The starting design is an antibody Fv that sits against a set of strands and their adjoining loops on the UPF0235 protein OFBG_01863 from Oxalobacter. Every structure and outcome here reflects a computed view of the interface, not a laboratory measurement.

Target: MTKEWLSRTNAGYRIAVQVSPNAKKTEIVSSDGEALRIRLQAPPVDGKANEALVQFIAKKLRTPKRNVSITHGLSAKHKLLEIGLPDIPEEELEKQLLSS

Starting design: VH: QVQLVQSGAEVKKPGASVKVSCKASGYTFDDYQMHWVRQAPGQGLEWIGYILPGDGNTYYNQKFKNRVTMTRDTSTSTAYMELSRLRSEDTAVYYCARPGKYETSDIGGFAIWGQGTTLTVSS VL: DIQMTQSPSSLSASVGDRVTITCKASQSLGVLGTYLLNWYQQKPGKAPKLLIYAASSLQSGVPSRFSGSGSGTDFTLTISPVQAEDFATYYCQQDWSTPFTFGAGTKLELK

Predicted structure:
């Protein structure tokens, strides 16, 4: 099963996310589109929002933050992240990201 | 305006280390990744890695992972790249480079480059 | 790692010519309706200069005689008309995933 927001890379995976800062809590709000849609409990200052995003994804994947990096800002709210976990199966990565 | 100014040329022997600096000015240092790219004489460009100046997190090209360390000093808006256990193959010009602003609709590309630092590694 | 293949390795042109340079990626560079492929110009002794980002977007301050096109794995830089200051080496580069990788370069020489 292929999701548009998740791609295999040589270093592991890339995910496309759409972020909404200044939320009451950090959460994934949808996963069925071209981007993983995430609300962030962080101010709309991009440095703070980026830190919150990286921390959230790393926590979901139970991996050090160094394995999660933002590589592109495609717009004010669209980010691309690289996930340096080449050995995790795609279905397991997706399951971990989408778990409650 | 926006400017990256690198430290001067270095000559080193095999086995030594080098630390190259890149001083940023004209923008908010913490807002942008700082990348390092090298070019051996007569060769193409090779990406080394980047640092996030805000928290100091780094990501290295696997080729260099055991020999490269990237750091920064936010108080002086300066990024550093240290390469250890130098070999003759490390002879190259080393560039720092900054991407476009990824918080806006600007996408990708290294828009700003330092002037380069020449490293010569020879016996 | 994503391999980037440029062709030709060199070409000769006169001022006023239209030239094209191609770049092929070992996999698609597409995401969210764009392509993560950049073009740089480099003159001897100088740092590279960004010309085109996202396959077709012209960097600020770059003359409109430079244009980029392509999709998927196949990309083209076009210079039309070539000017005297355009004789240089051109590199494509993918920023789809790390490690970011460059083509081997295309040298544009005055005929």
């Amino acid at each position: 099963m292929t999701k548009e927001w998740l791609s295999r890379t040589n270093a592991g995976y890339r995910i496309a996310v759409q972020v909404s800062p200044n939320a009451k809590k950090t959460e994934i709000v949808s996963s069925d589109g071209e981007a993983l849609r995430i609300r962030l409990q962080a101010p709309p200052v991009d440095g703070k929002a980026n830190e919150a995003l990286v921390q959230f994804i790393a926590k979901k994947l139970r991996t050090p933050k160094r394995n999660v990096s933002i590589t592109h800002g495609l717009s004010a709210k669209h980010k691309l992240l690289e996930i340096g976990l080449p050995d995790i199966p795609e279905e397991e990565l997706e399951k971990q990201l989408l778990s409650s | 305006q926006v400017q990256l100014v690198q430290s001067g040329a270095e000559v080193k022997k095999p086995g030594a280390s080098v630390k190259v600096s890149c001083k940023a000015s004209g923008y908010t240092f913490d807002d942008y990744q700082m990348h390092w790219v090298r070019q051996a004489p007569g060769q193409g460009l090779e990406w080394i890695g980047y640092i996030l100046p805000g928290d100091g997190n780094t990501y290295y090209n696997q080729k260099f992972k055991n020999r490269v360390t990237m750091t920064r000093d936010t108080s002086t808006s300066t990024a550093y790249m240290e390469l250890s256990r130098l070999r003759s193959e490390d002879t190259a010009v080393y560039y720092c480079a900054r991407p476009g602003k990824y918080e806006t609709s600007d996408i990708g590309g290294f828009a700003i480059w330092g002037q380069g630092t020449t490293l010569t590694v020879s016996s | 790692d994503i391999q980037m293949t440029q062709s030709p390795s060199s070409l000769s042109a006169s001022v006023g010519d239209r030239v094209t340079i191609t770049c092929k990626a070992s996999q698609s560079l597409g995401v969210l309706g764009t392509y993560l492929l950049n073009w740089y110009q480099q003159k001897p002794g100088k740092a590279p200069k960004l010309l085109i980002y996202a396959a077709s977007s012209l960097q600020s301050g770059v003359p409109s005689r430079f244009s980029g096109s392509g999709s998927g794995t196949d990309f083209t830089l076009t210079i039309s008309p070539v000017q005297a200051e355009d004789f240089a080496t051109y590199y494509c580069q993918q920023d789809w995933s790390t490690p970011f990788t460059f083509g081997a370069g295309t040298k544009l020489e005055l005929k």

Numbering runs sequentially along each chain. H: and L: mark the heavy and light chains, and unprefixed residues belong to the target.

In CDR-L3, L:Asp95 hydrogen-bonds to His72, L:Trp96 lies across Ser7, Thr9 and Arg14, and L:Thr98 bonds to Glu82. CDR-L1 adds packing through L:Val31, L:Leu32 and L:Leu36. On the heavy side, H:Gln33 bonds to the Ile70 backbone, H:Tyr50 bonds to Ser69, and H:Tyr102 rests on Gly73.

The first candidate, H:L52N/H:T104D, is predicted to reduce affinity for the target. Beforehand, H:Leu52 in CDR-H2 has no stable contact, and H:Thr104 in CDR-H3 only grazes Ser75 and Ala76. The variant cannot be placed reliably, which such sparse contacts do not explain.

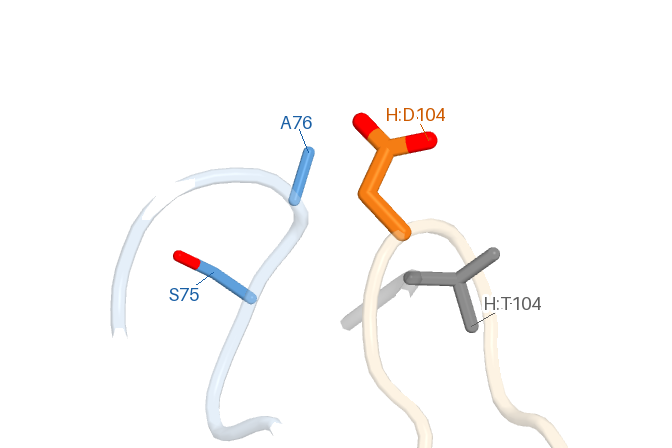
H:T104D near Ser75 and Ala76, with the old side chain gray, the new one orange and target residues blue. In every panel, a dashed line is a polar contact in that particular model; the text goes by what most predictions agree on, which may be fewer bonds.

L:W96P/L:T98H, applied to the starting design, yields a looser predicted binder with no dependable pose. Proline removes the broad indole and constrains the CDR-L3 backbone, while histidine replaces the small hydroxyl side chain facing Glu82. Either change could be responsible.

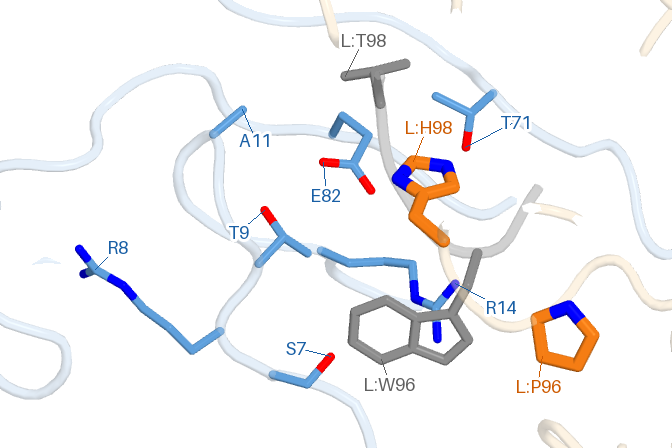
L:W96P/L:T98H with Ser7, Thr9, Arg14 and Glu82.

What H:T104Q/L:G30Y does is boost predicted binding, making it the running best. L:Gly30 only brushes Arg14, whereas tyrosine reaches Glu34 with a hydrogen bond. H:Gln104 finds no steady partner, but neighbouring H:Ser105 picks up Ser75 and Ala76, while L:Trp96 loses its backbone bond to Arg14. The gain could come from either loop.

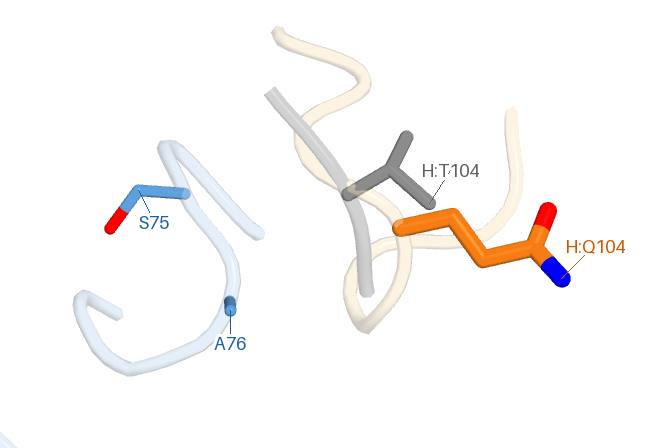
H:T104Q beside Ser75 and Ala76.

The H:Y50D/H:K101R substitutions sharply reduce predicted affinity and leave the pose uncertain. H:Lys101 has no lasting contact, and arginine preserves its charge. I would sooner suspect H:Tyr50 in CDR-H2, since a short, charged aspartate is unlikely to reproduce its reach to Ser69.

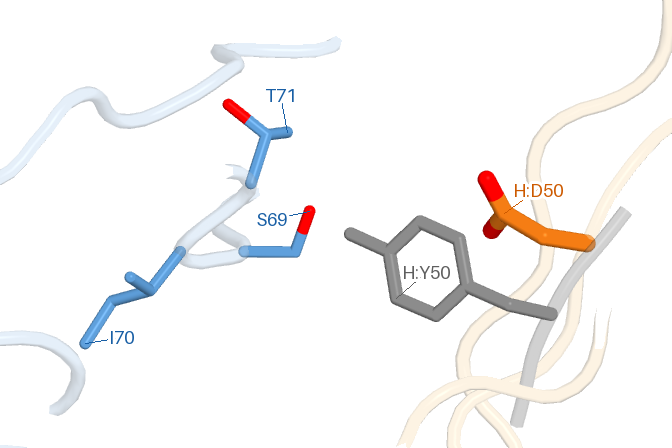
H:Y50D alongside Ser69, Ile70 and Thr71.

H:E103S/L:L36E yields a far looser binder in the prediction, again without a trustworthy pose. In the running best, H:Glu103 lies against Asn50 and L:Leu36 against His72. Shortening the first may forfeit packing, and charging the second may bury a carboxylate close to L:Asp95.

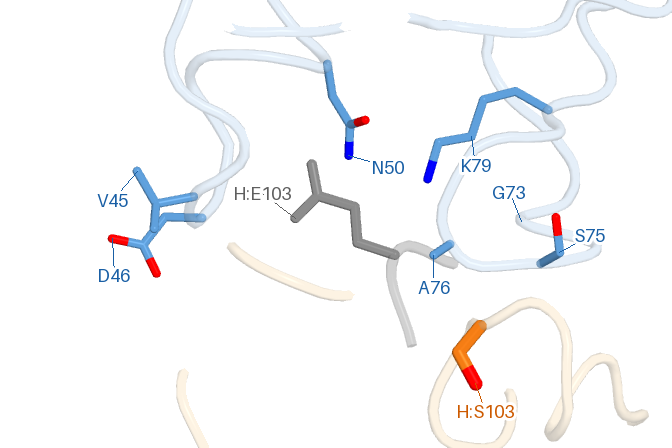
H:E103S laid onto the earlier design's pose, near Asp46, Asn50 and Lys79.

The effect of H:G108L/L:F100Q is to reduce modelled binding, even though the new CDR-H3 leucine meets His72 and Leu74. Glutamine gives up the light touch of L:Phe100 on His72, and H:Ser105 lets go of Ser75 and Ala76. Perhaps replacing a flexible glycine reshapes the loop at a cost the added packing cannot repay.

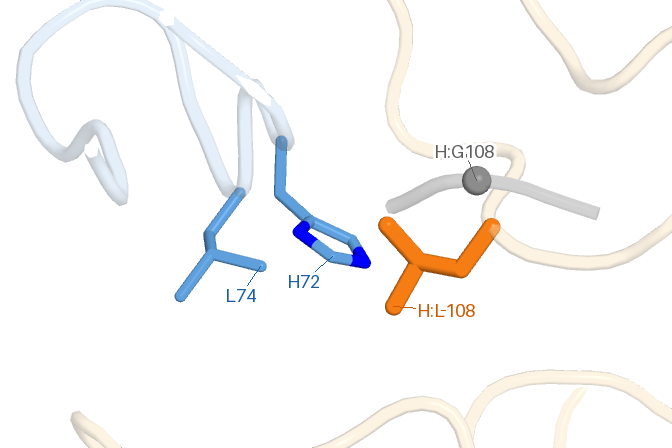
H:G108L with His72 and Leu74.

The H:Q33L/H:L52N pair enhances predicted affinity and is carried forward. In CDR-H1, H:Leu33 trades the bond to the Ile70 backbone for packing against Thr71 and Leu74, while H:Asn52 just reaches Leu74. The Ser69 contacts of H:Tyr50 and H:Tyr59 disappear. Leucine plausibly suits the patch formed by a threonine methyl and another leucine, although neither change is tested alone.

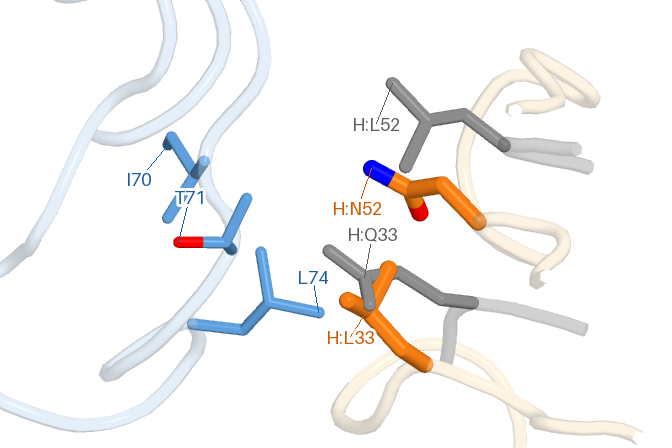
H:Q33L/H:L52N with Ile70, Thr71 and Leu74.

Applied to this new running best, H:P99D/H:D106Q gives a looser computed binder. H:Asp106 in CDR-H3 rests on Gly73 and bonds to both the backbone and side chain of Ser75, whereas glutamine makes only a backbone bond with Gly73. H:Asp99 skims Thr71, probably little compensation for losing those bonds and the rigidity of proline.

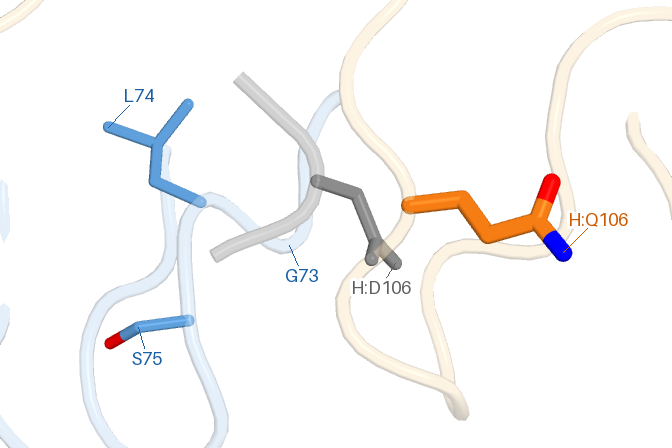
H:D106Q beside Gly73, Leu74 and Ser75.

What H:D31R/H:N52Y does is lower the expected affinity. Arginine ends the like-charge encounter between H:Asp31 and Asp46, but it only grazes Asp46 and Gly47, forming no salt bridge. Meanwhile, H:Tyr52 loses the marginal contact with Leu74. Relieving an apparent repulsion seems insufficient in this pairing.

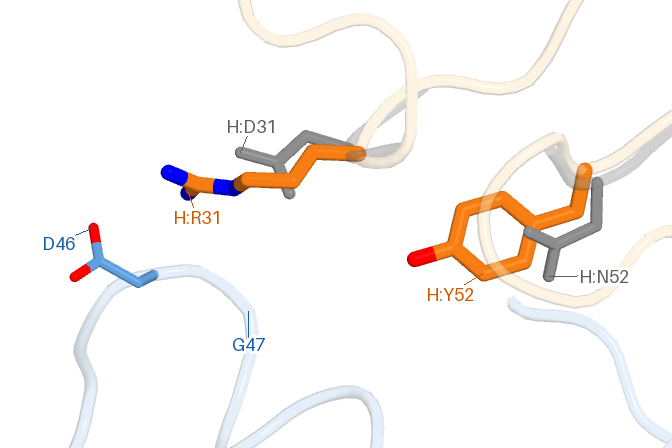
H:D31R/H:N52Y with Asp46 and Gly47, the old binder laid onto the new pose.

The H:K101Y/L:T98I substitutions greatly reduce computed affinity, and no convincing pose emerges. H:Lys101 has no steady target contact, but L:Thr98 nestles against Glu82 and bonds to it through both backbone and side chain. Isoleucine keeps the branching and lacks the hydroxyl, a likely cause, though the tyrosine could also disturb CDR-H3.

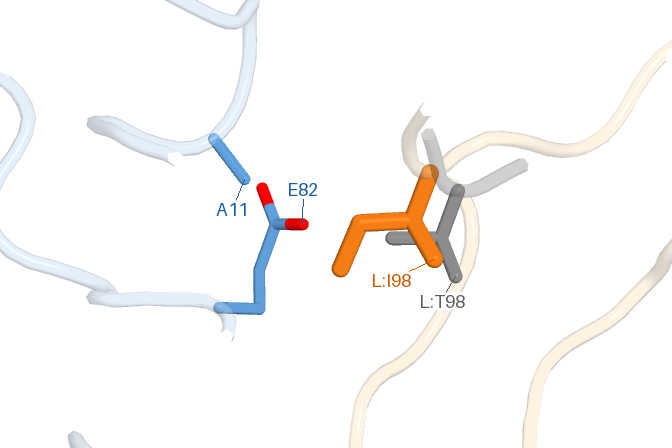
L:T98I near Ala11 and Glu82.

H:D106Q/L:D95T yields a much looser predicted binder. Glutamine again abandons the bonds to Ser75. L:Thr95 still hydrogen-bonds to His72 but no longer packs against it. The large drop may reflect weakening two holds on the same stretch of target at once.

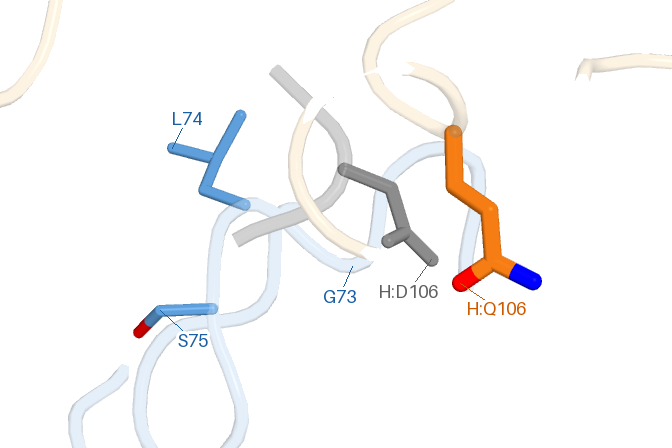
H:D106Q in this candidate, with Gly73, Leu74 and Ser75.

What L:D95S does, on its own, is reduce predicted binding. Serine retains the backbone bond to His72 but loses the side-chain bond and the packing, even as L:Phe100 settles against that histidine. As an isolated change, this argues that the aspartate side chain itself matters, presumably because its carboxylate is well placed to accept a bond from the imidazole.

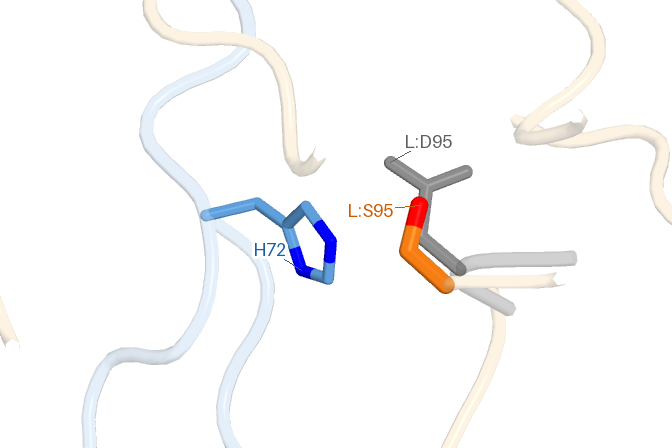
L:D95S facing His72.

The H:Q104D substitution enhances modelled affinity and joins the running best. Glutamine brushes Ala76, Lys77 and His78, whereas aspartate forms a backbone-to-backbone hydrogen bond with Lys77. Negative charge near a lysine may help, although no salt bridge appears. The design now carries both H:Asn52 and H:Asp104, the pair that fared worse in the first candidate, so their value apparently depends on the surrounding sequence.

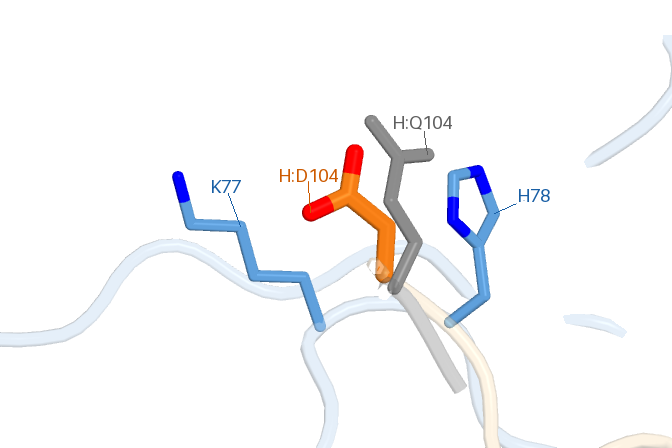
H:Q104D next to Lys77 and His78.

H:D30T/L:L32Q, applied to that design, yields a tighter predicted binder and is kept. L:Gln32 preserves the packing on Ala16 and bonds to the Glu34 backbone, while L:Tyr30 gives up its own bond to Glu34. H:Thr30 grazes Leu74 just as aspartate does. The contacts point toward glutamine, with its nonpolar stem and polar tip, but the two changes are not separated.

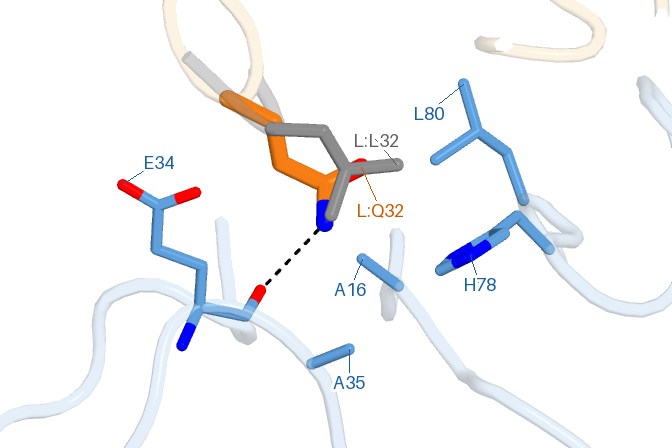
L:L32Q among Ala16, Glu34, Ala35, His78 and Leu80.

The effect of H:Y50V/H:G54A is to cut computed binding severely. By now H:Tyr50 lies against Thr71, which valine fails to reach, and H:Asp31 also loses its packing on Ser75. Neither H:Gly54 nor its replacement holds the target, although alanine could strain the CDR-H2 turn. Both candidates that shorten H:Tyr50 fall steeply, suggesting that the ring matters.

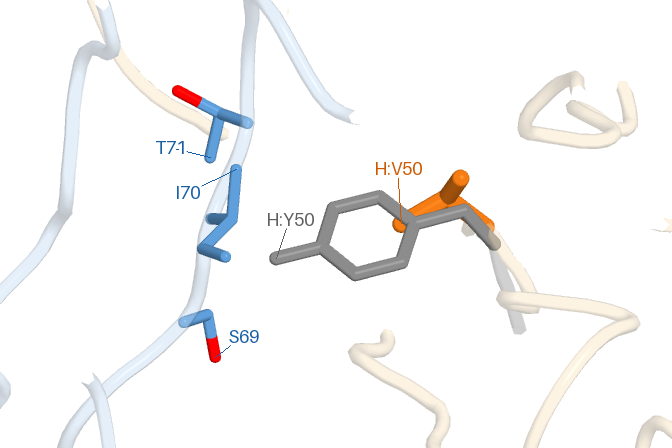
H:Y50V alongside Ser69, Ile70 and Thr71.

The H:N52D/L:D95R substitutions strongly reduce predicted affinity, leaving no reliable pose. Aspartate puts a charge where H:Asn52 now lies against nonpolar Leu74. Arginine replaces the compact acidic partner of His72 with a long cation, which probably suits that site in neither size nor charge.

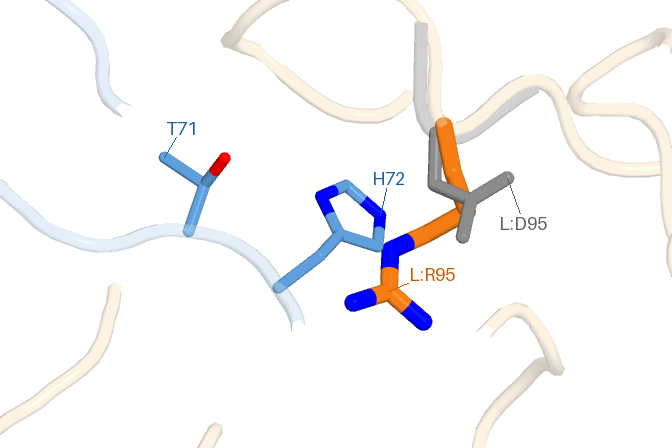
L:D95R laid onto the earlier design's pose, beside Thr71 and His72.

The overall best design carries H:D30T/H:Q33L/H:L52N/H:T104D and L:G30Y/L:L32Q. It is predicted to bind far better than the start, and its interface is modelled with confidence.

Final design: VH: QVQLVQSGAEVKKPGASVKVSCKASGYTFTDYLMHWVRQAPGQGLEWIGYINPGDGNTYYNQKFKNRVTMTRDTSTSTAYMELSRLRSEDTAVYYCARPGKYEDSDIGGFAIWGQGTTLTVSS VL: DIQMTQSPSSLSASVGDRVTITCKASQSLYVQGTYLLNWYQQKPGKAPKLLIYAASSLQSGVPSRFSGSGSGTDFTLTISPVQAEDFATYYCQQDWSTPFTFGAGTKLELK

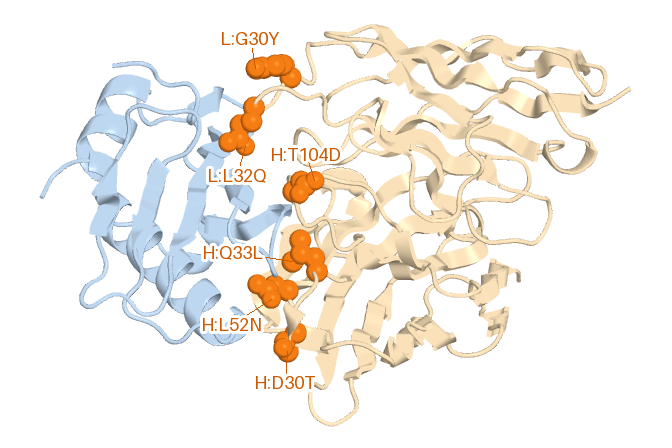
The whole final complex, with the target pale blue, the binder pale orange and side chains that differ from the start as orange spheres.

The predictions favor a binder anchored by CDR-L3, with L:Asp95 on His72, a broad aromatic like L:Trp96 across Ser7, Thr9 and Arg14, and the hydroxyl of L:Thr98 at Glu82. In CDR-L1, L:Val31 covers Arg14 and Leu80, and L:Gln32 combines packing with a bond to the Glu34 backbone. Thr71 and Leu74 appear to prefer uncharged partners: aliphatic H:Leu33, aromatic H:Tyr50 and compact H:Asn52. Along the loop from Gly73 to Lys77, the short acidic H:Asp104 and H:Asp106 fare better than glutamines.

The preferences at L:Asp95 and H:Asp104 rest on single changes, while the others are inferred from pairs or contacts. With that caveat, the predictions argue against shrinking the interface aromatics, removing the polar partners of His72 and Glu82, putting charge into packing sites, and assuming that an added contact must strengthen binding.